The target is a DUF58 domain-containing protein from Actinomycetes, possibly a single domain of it.

Target sequence: MGLPERMTVRELIRLRVREEVDRHNARPGSRFHGLVRPDGAERQPNGYRLREPRRLDWERQAEIAERASAADGFFVLAGDRQAEELDEVVDLTTDPDLVFIRLVALAGG

Starting minibinder: SLARRILLLIELLMGYIPKNPRFNLEEVKEIIERAIKALEERAKRDPAIRRLVGDKLSDYVERVEVDPDASTIDVIIKLPRQ

Structure prediction before any mutation:
């Protein structure tokens, strides 16, 4: 009863981002575990480090995530196929595994 | 271009992944690692593949990691010196 039978990739990304931000905002610290980097944050193992502890705006994070998806910063696998566009519909009645593949650049050196 | 080359790699990898929607993240990681290696071998012998992905794909992809807390797989890219 919690989720509709079908959602677009955009809606799935936004839902995921909202959950991450809500979790962070319940105990705001300097470490954020989420799909995309918040403004001003630095990539760390298992997350991002904010310059200072702060709350995040889930709508801002969702906008960043949608732009990153459109720019091939990460990919969504739903079941046995890659979702290619934000407006693509995913059928949740088949209970697909959702996996995000992120392209992560190391600070070179 | 590096992002386009990695996107092409992922598209080719999707042809190697079994059609089983219940595989775990560790299995997907291993499939990605094997496909990178196989693609590099094919690029040595096939100029069309070499043109798409280059002959230095391993220079761009350092490793593949699983993040179970986020249900994500990270493809770690090291940027080559310019």
């Amino acid at each position: 009863m919690g989720l509709p039978e079908r959602m677009t990739v955009r809606e799935l990304i936004r839902l995921r981002v909202r959950e991450e931000v809500d979790r962070h905002n319940a105990r705001p610290g300097s470490r954020f575990h989420g799909l995309v980097r918040p403004d001003g944050a630095e990539r760390q193992p298992n997350g991002y480090r904010l310059r200072e502890p702060r709350r995040l705006d889930w709508e801002r994070q969702a906008e960043i995530a949608e732009r990153a998806s459109a720019a091939d910063g990460f990919f969504v696998l739903a079941g046995d196929r890659q979702a290619e566009e934000l407006d693509e519909v995913v059928d949740l009645t088949t209970d697909p595994d959702l996996v995000f593949i992120r392209l992560v650049a190391l600070a070179g050196g | 271009s590096l992002a386009r080359r990695i996107l092409l790699l992922i598209e080719l990898l999707m042809g190697y992944i079994p059609k089983n929607p219940r595989f775990n993240l560790e299995e997907v990681k291993e499939i990605i690692e094997r496909a990178i290696k196989a693609l590099e071998e094919r690029a040595k012998r096939d100029p069309a593949i070499r043109r798409l992905v280059g002959d230095k794909l391993s220079d761009y992809v350092e490793r593949v990691e699983v993040d179970p807390d986020a249900s994500t797989i990270d493809v770690i890219i090291k940027l080559p010196r310019q």

All structures here were computed rather than measured, so read every effect on binding as a prediction.

## Design 1: T72 and L79

The first design swapped T72->I in the binder's second strand and L79->P in the loop beyond. The starting binder had no reliable docked position, so neither old residue had assignable contacts. Predicted affinity increased, and this design became the reference, the best so far and the base for further swaps.

I72 lay against the target's R16, L35 and R102, and P79 against its G109. Isoleucine suits a strand and can cover leucine and the nonpolar stems of arginines, although either swap could have helped.

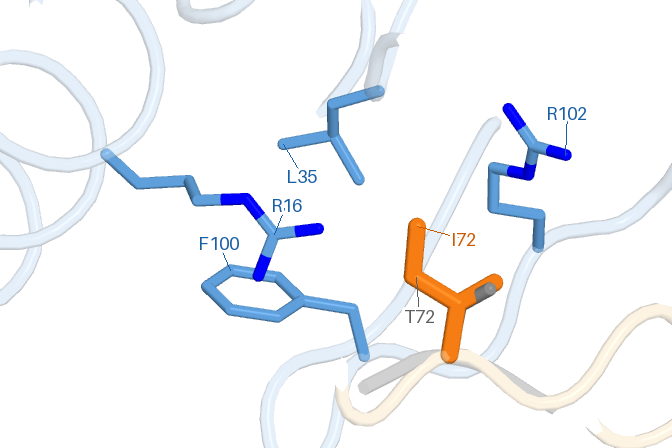
T72->I beside the target's R16, L35, F100 and R102, with the old side chain gray, the new one orange and target residues blue. Here and below, any dashes link polar atoms that lie close in one sampled model; the discussion ignores those that don't recur across predictions.

## Design 2: S71

S71->L changed a binder strand residue whose backbone hydrogen-bonded to that of the target's F100. The swap left the binder no more or less sticky in the model and was not kept.

L71 made the same bond and added no packing of its own. Backbone pairing apparently had little use for a larger nonpolar side chain.

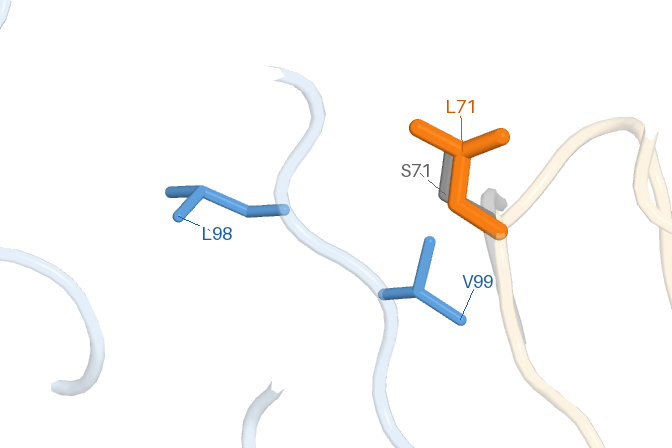
S71->L near the target's L98 and V99.

## Design 3: E11, R22 and A70

E11->L in the binder's first helix came with the loop swaps R22->K and A70->L. E11 had no lasting contact, R22 formed salt bridges with the target's D95 and D97, and A70's backbone hydrogen-bonded to its R16. With these swaps in place, the binder was predicted to outbind the reference, and replaced it.

L11 reached the target's Q82, while L70 kept the backbone bond and settled against H33 and G34. K22 only grazed D97. The added packing may have outweighed the lost salt bridges, but no swap was isolated.

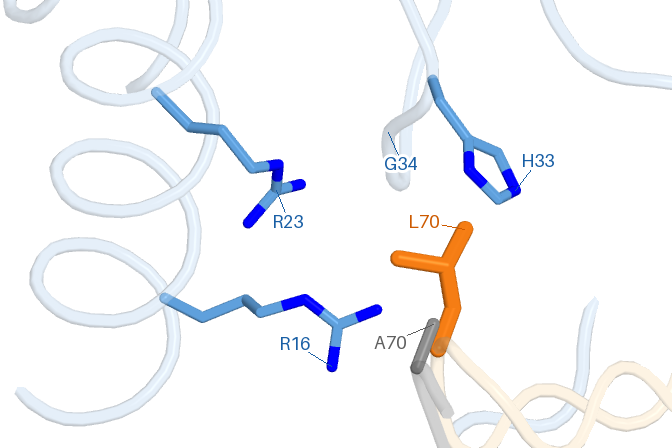
A70->L among the target's R16, R23, H33 and G34.

## Design 4: L8 and I76

L8->R changed a binder helix residue with no regular partner, and I76->T a strand residue resting on the target's V104 and L106. The modelled interaction was essentially undisturbed, and the reference stood.

R8 found no partner either, and the smaller T76 touched only L106. Binder P21 and K22 gained contacts along the target's D95 to D97, so small gains and losses may have cancelled.

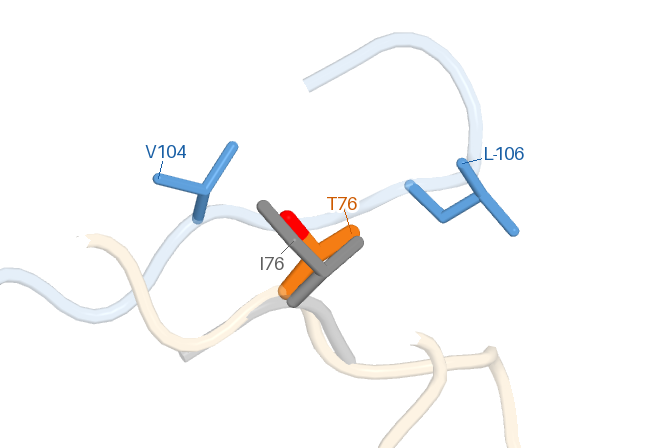
I76->T beside the target's V104 and L106.

## Design 5: R4

R4->S replaced an arginine in the binder's first helix that formed a salt bridge with the target's D72. The complex was predicted to hold about as before, and the swap was set aside.

S4 merely brushed the target's L103. The bridge was seemingly worth little, as is common where charges are exposed to water.

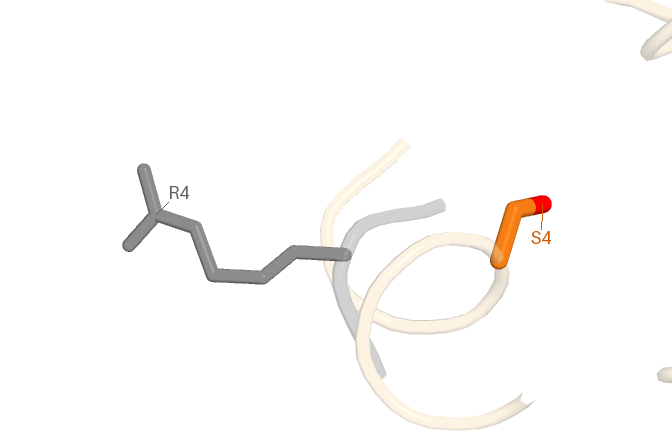
R4->S, with the old binder laid onto the new pose and no target residue near enough to draw.

## Design 6: P21

P21->A altered a binder loop residue in faint contact with the target's G79, D80 and D97. The variant's computed affinity roughly matched the reference, which was retained.

A21 made no consistent contact, and binder F23 traded the target's D97 for D80. The proline probably had little to lose in this arrangement.

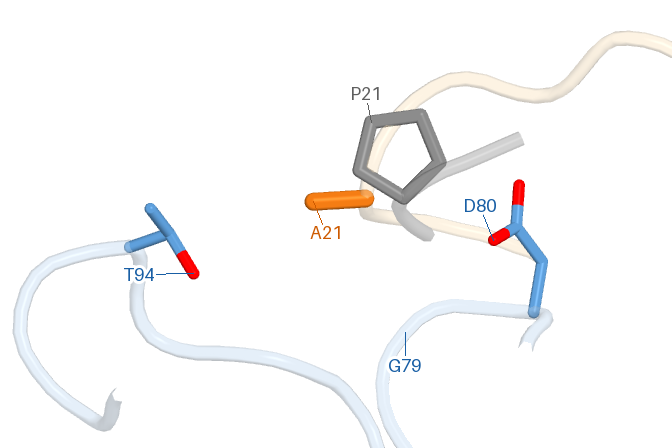
P21->A near the target's G79, D80 and T94.

## Design 7: K22 and I72

K22->Y changed the binder loop lysine that skimmed the target's D97, and I72->V the strand residue touching its L35 and R102. The pair made the binder about as sticky as before in the prediction and was dropped.

Y22 leaned on the target's D97 and hydrogen-bonded to the backbone of T94, while the shorter V72 kept R102 but lost L35. One change may have offset the other.

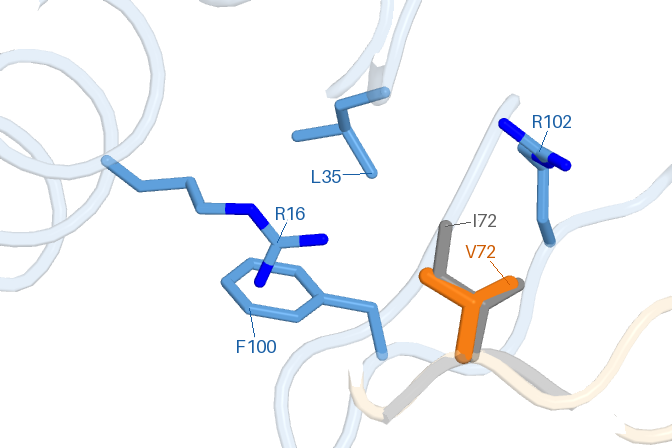
I72->V with the target's R16, L35, F100 and R102.

## Design 8: F23

F23->K replaced a binder loop aromatic that contacted the target's L77, G79, D97 and V99 and hydrogen-bonded to D97 through its backbone. With lysine in place, the binder was expected to outperform the reference and took over that role.

K23 hardly reached D97. Instead, binder P21 moved against the target's D97 and V99, and K22 took over the backbone bond. Removing the ring may have let the loop seat better, so a residue with many contacts is not necessarily the best occupant.

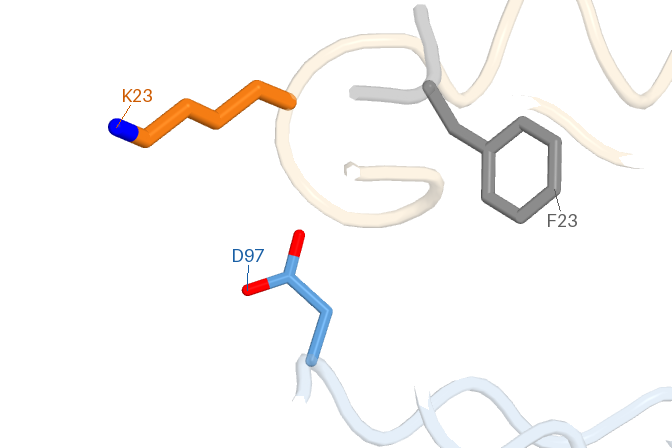
F23->K near the target's D97, with the old binder laid onto the new pose.

## Design 9: L25

L25->P changed a leucine in the binder's second helix that rested on the target's V99. Due to this swap, the predicted interaction was undermined, and the design was discarded.

P25 lost that contact and the binder shifted, gaining some packing through I6 and I10 but losing its hold on the target's D72 and D80. Proline is short and restricts the backbone, and either property could have unsettled the fit.

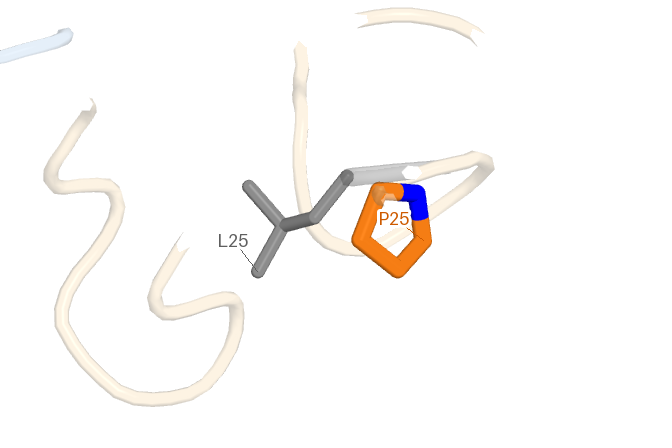
L25->P, with the old binder laid onto the new pose and no target residue within drawing range.

## Design 10: L70 and I76

L70->A reversed the binder loop swap that had reached the target's H33 and G34, and I76->R replaced the strand residue over its V104 and L106. Owing to this pair, the modelled complex weakened, so the reference stayed.

A70 kept only the backbone bond to the target's R16. R76 still covered V104 and L106 but brought a positive charge close to the target's R43. Lost packing and charge repulsion were both plausible causes.

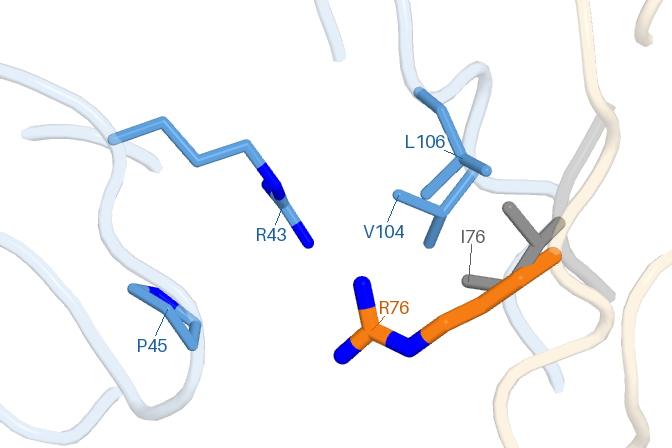
I76->R beside the target's R43, P45, V104 and L106.

## Design 11: I32

I32->L rebranched a side chain in the binder's second helix that touched the target's I101. Predicted affinity decreased, and isoleucine was retained.

L32 no longer met I101 reliably, and binder I17 lost the target's L77 and D80, although M14 picked up L77. Since the two side chains are equal in size, shape probably mattered.

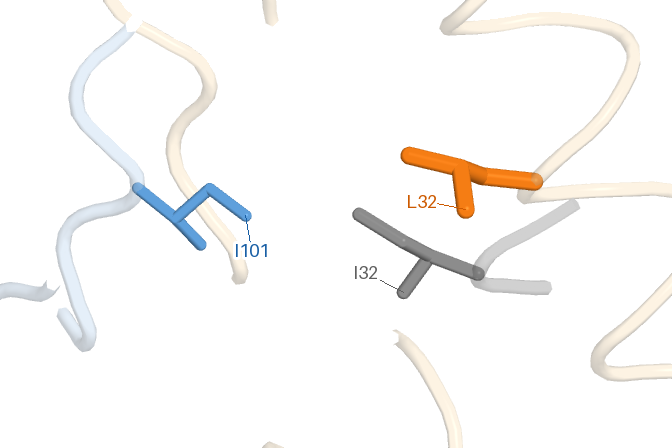
I32->L next to the target's I101.

## Design 12: L11

L11->F enlarged a binder helix residue lying against the target's F75 and Q82. The swap rendered the binder neither more nor less sticky in the model and was not adopted.

F11 kept those partners and extended to L77 and I101. The patch accepted a ring, and the contacts do not explain why wider coverage brought no gain.

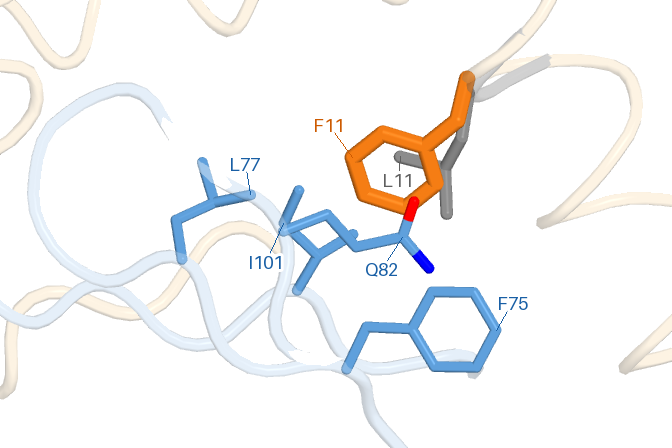
L11->F among the target's F75, L77, Q82 and I101.

## Design 13: L8

L8->R returned, this time alone, at a binder helix position that still lacked a stable partner. With it in place, the binder appeared in the model to outbind the reference, and it became the new one.

R8 formed a salt bridge with the target's D72 and lay against F75, while binder L11 gained I101. Arginine suits an acid beside an aromatic ring. It had made neither contact in design 4, so the benefit probably depended on the surrounding sequence.

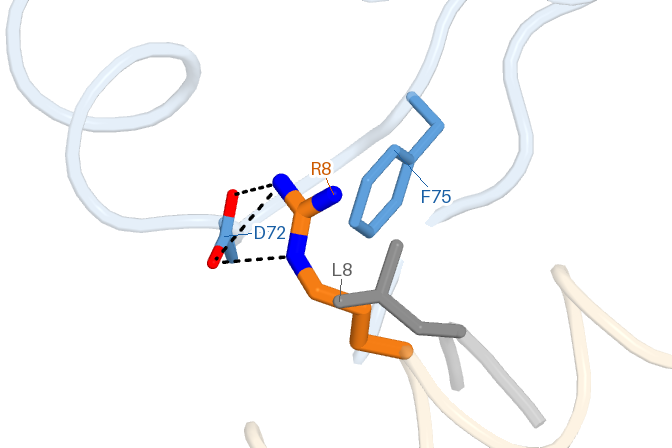
L8->R with the target's D72 and F75.

## Design 14: V75

V75->I changed a binder strand residue whose backbone paired with the target's R102 and V104. The computed interaction was about as strong as before, and valine stayed.

I75 preserved the pairing and reached the target's I101 and L103, but binder L11 lost I101 and P79 lost L106. Packing seemed to be redistributed rather than increased.

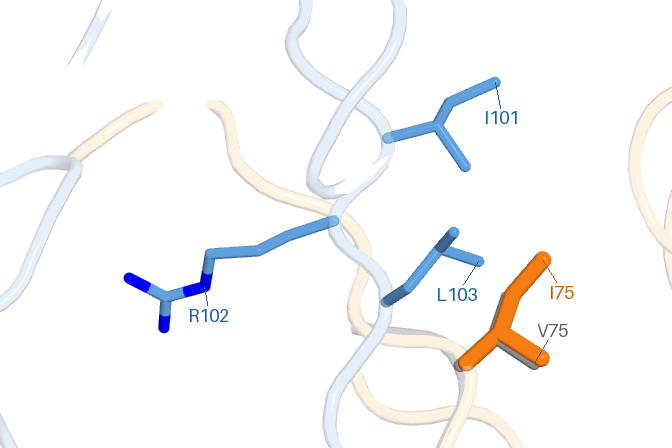
V75->I beside the target's I101, R102 and L103.

## Design 15: S71

S71->E added a charge at the binder strand position paired with the target's F100. Owing to the swap, the complex was predicted to weaken, and it was rejected.

The backbone bond survived, so the contacts offer no explanation. Leucine had been tolerated, which suggests that charge was the problem, perhaps because the target's nearby L98 and V99 are nonpolar.

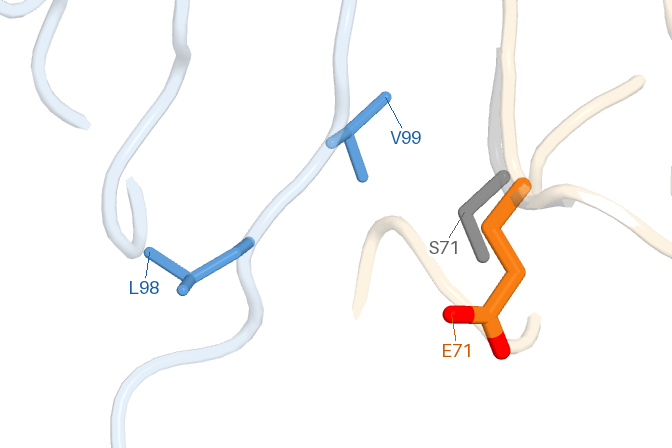
S71->E near the target's L98 and V99.

## Design 16: M14 and P18

M14->I and P18->N altered the loop after the binder's first helix, where M14 touched the target's I101 and P18 grazed its G79 and D80. The variant's modelled affinity fell below the reference, and neither swap was kept.

Neither new residue held a contact, and binder L11, I17 and P21 lost the target's F75, D80 and G79, respectively. Methionine's reach or proline's stiffness may have been positioning this stretch.

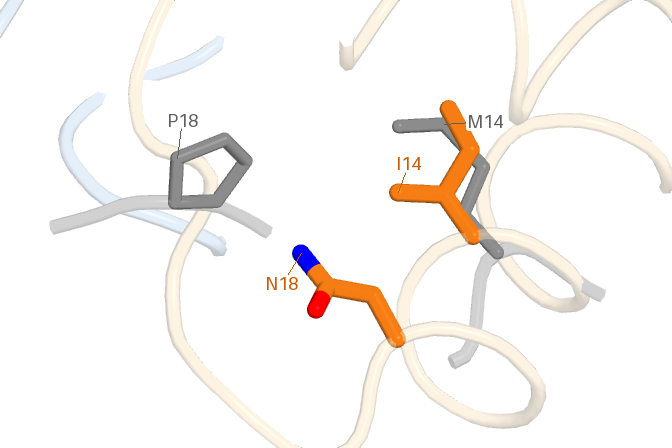
P18->N and M14->I, with the old binder laid onto the new pose and no target residue close enough to show.

## Design 17: P21, E62 and I77

This design combined P21->A in a binder loop, E62->G in the first strand and I77->E in the second. P21 now rested on the target's G79, D97 and V99, and E62 on its L106. I77 touched L103 and A105 and paired its backbone with V104 and L106. The swaps rendered the binder far less sticky in the prediction and were abandoned.

A21 kept only faint contacts and G62 none, while E77 lost the L103 packing and the backbone bond to L106. A charge on this nonpolar surface was a likely culprit, but glycine can destabilize a strand, and P21 had more to lose than in design 6.

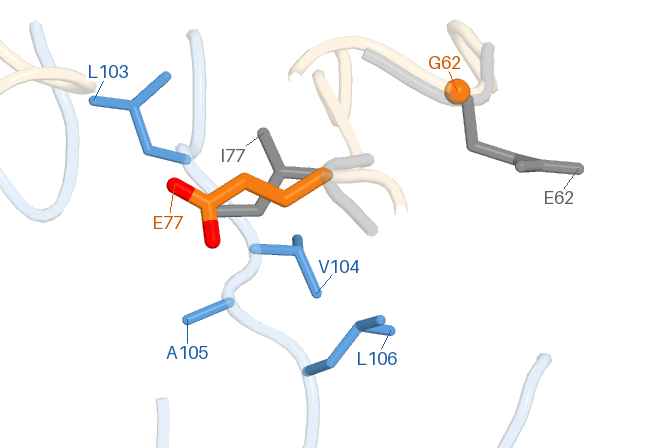
I77->E and E62->G with the target's L103, V104, A105 and L106.

## Design 18: R4 and I76

R4->S and I76->T were now combined. In the binder's helix, R4 touched the target's D72 and hydrogen-bonded to the backbone of A71, while strand residue I76 covered its V104 and L106. With both swaps in place, the binder was predicted to outbind the reference by a wide margin, and both were kept.

S4 still touched D72, and T76 retained V104 and L106. Binder A3 gained the target's L103 and I17 gained R81 and Q82, while E62 and P79 lost L106. With R8 already bridging to D72, a small residue at position 4 may have let the helix settle closer. Each swap had appeared earlier in a neutral design, so neither can take sole credit.

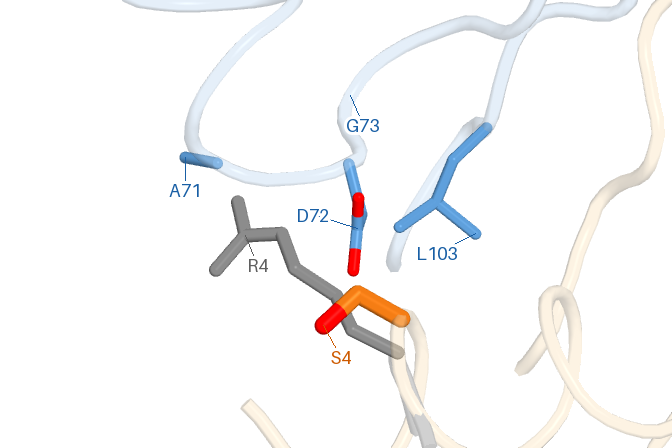
R4->S near the target's A71, D72, G73 and L103.

## What the predictions favor

Design 18 was the best overall, with a confidently modelled interface and far stronger predicted binding than the start. It carried R4->S, L8->R, E11->L, R22->K, F23->K, A70->L, T72->I, I76->T and L79->P.

Final sequence: SLASRILRLILLLMGYIPKNPKKNLEEVKEIIERAIKALEERAKRDPAIRRLVGDKLSDYVERVEVDPDLSIIDVTIKPPRQ

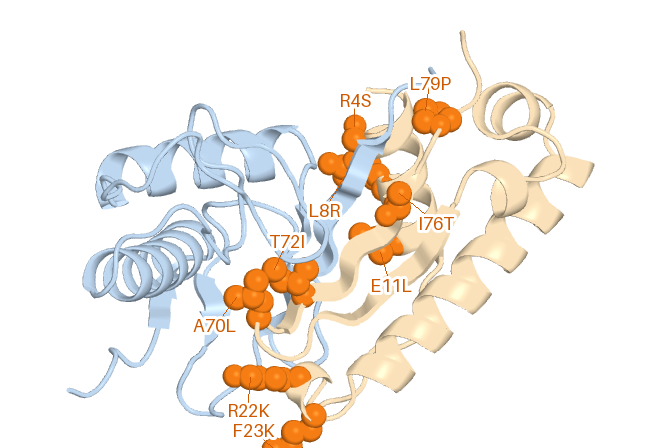
The final complex, with the target pale blue, the binder pale orange and side chains that differ from the start as orange spheres.

The predictions favor a binder strand whose positions 71, 73, 75 and 77 pair through the backbone with the target's F100 to L106. Along it, they favor an uncharged residue at 71, branched nonpolar side chains at 72, 73, 75 and 77, and threonine at 76 in company with serine at 4. Binder D74 complements the target's R43 and R102, and L70 covers its H33 and G34.

The target's F75, V99, I101 and L103 call for nonpolar cover, supplied by binder L7, L11, L25 and I32. Its acids take positive partners, with binder R8 at D72 and K19 at D80. In the binder's loop, the models favor keeping M14, I17, P18 and P21, with lysine rather than phenylalanine at 23.

They argue against proline at binder position 25, leucine at 32 and glutamate at 71. Arginine at 76, glutamate at 77 and glycine at 62 also look risky, although each was tested only alongside other swaps. Extra bulk at 11, 71 or 75 brought no predicted gain.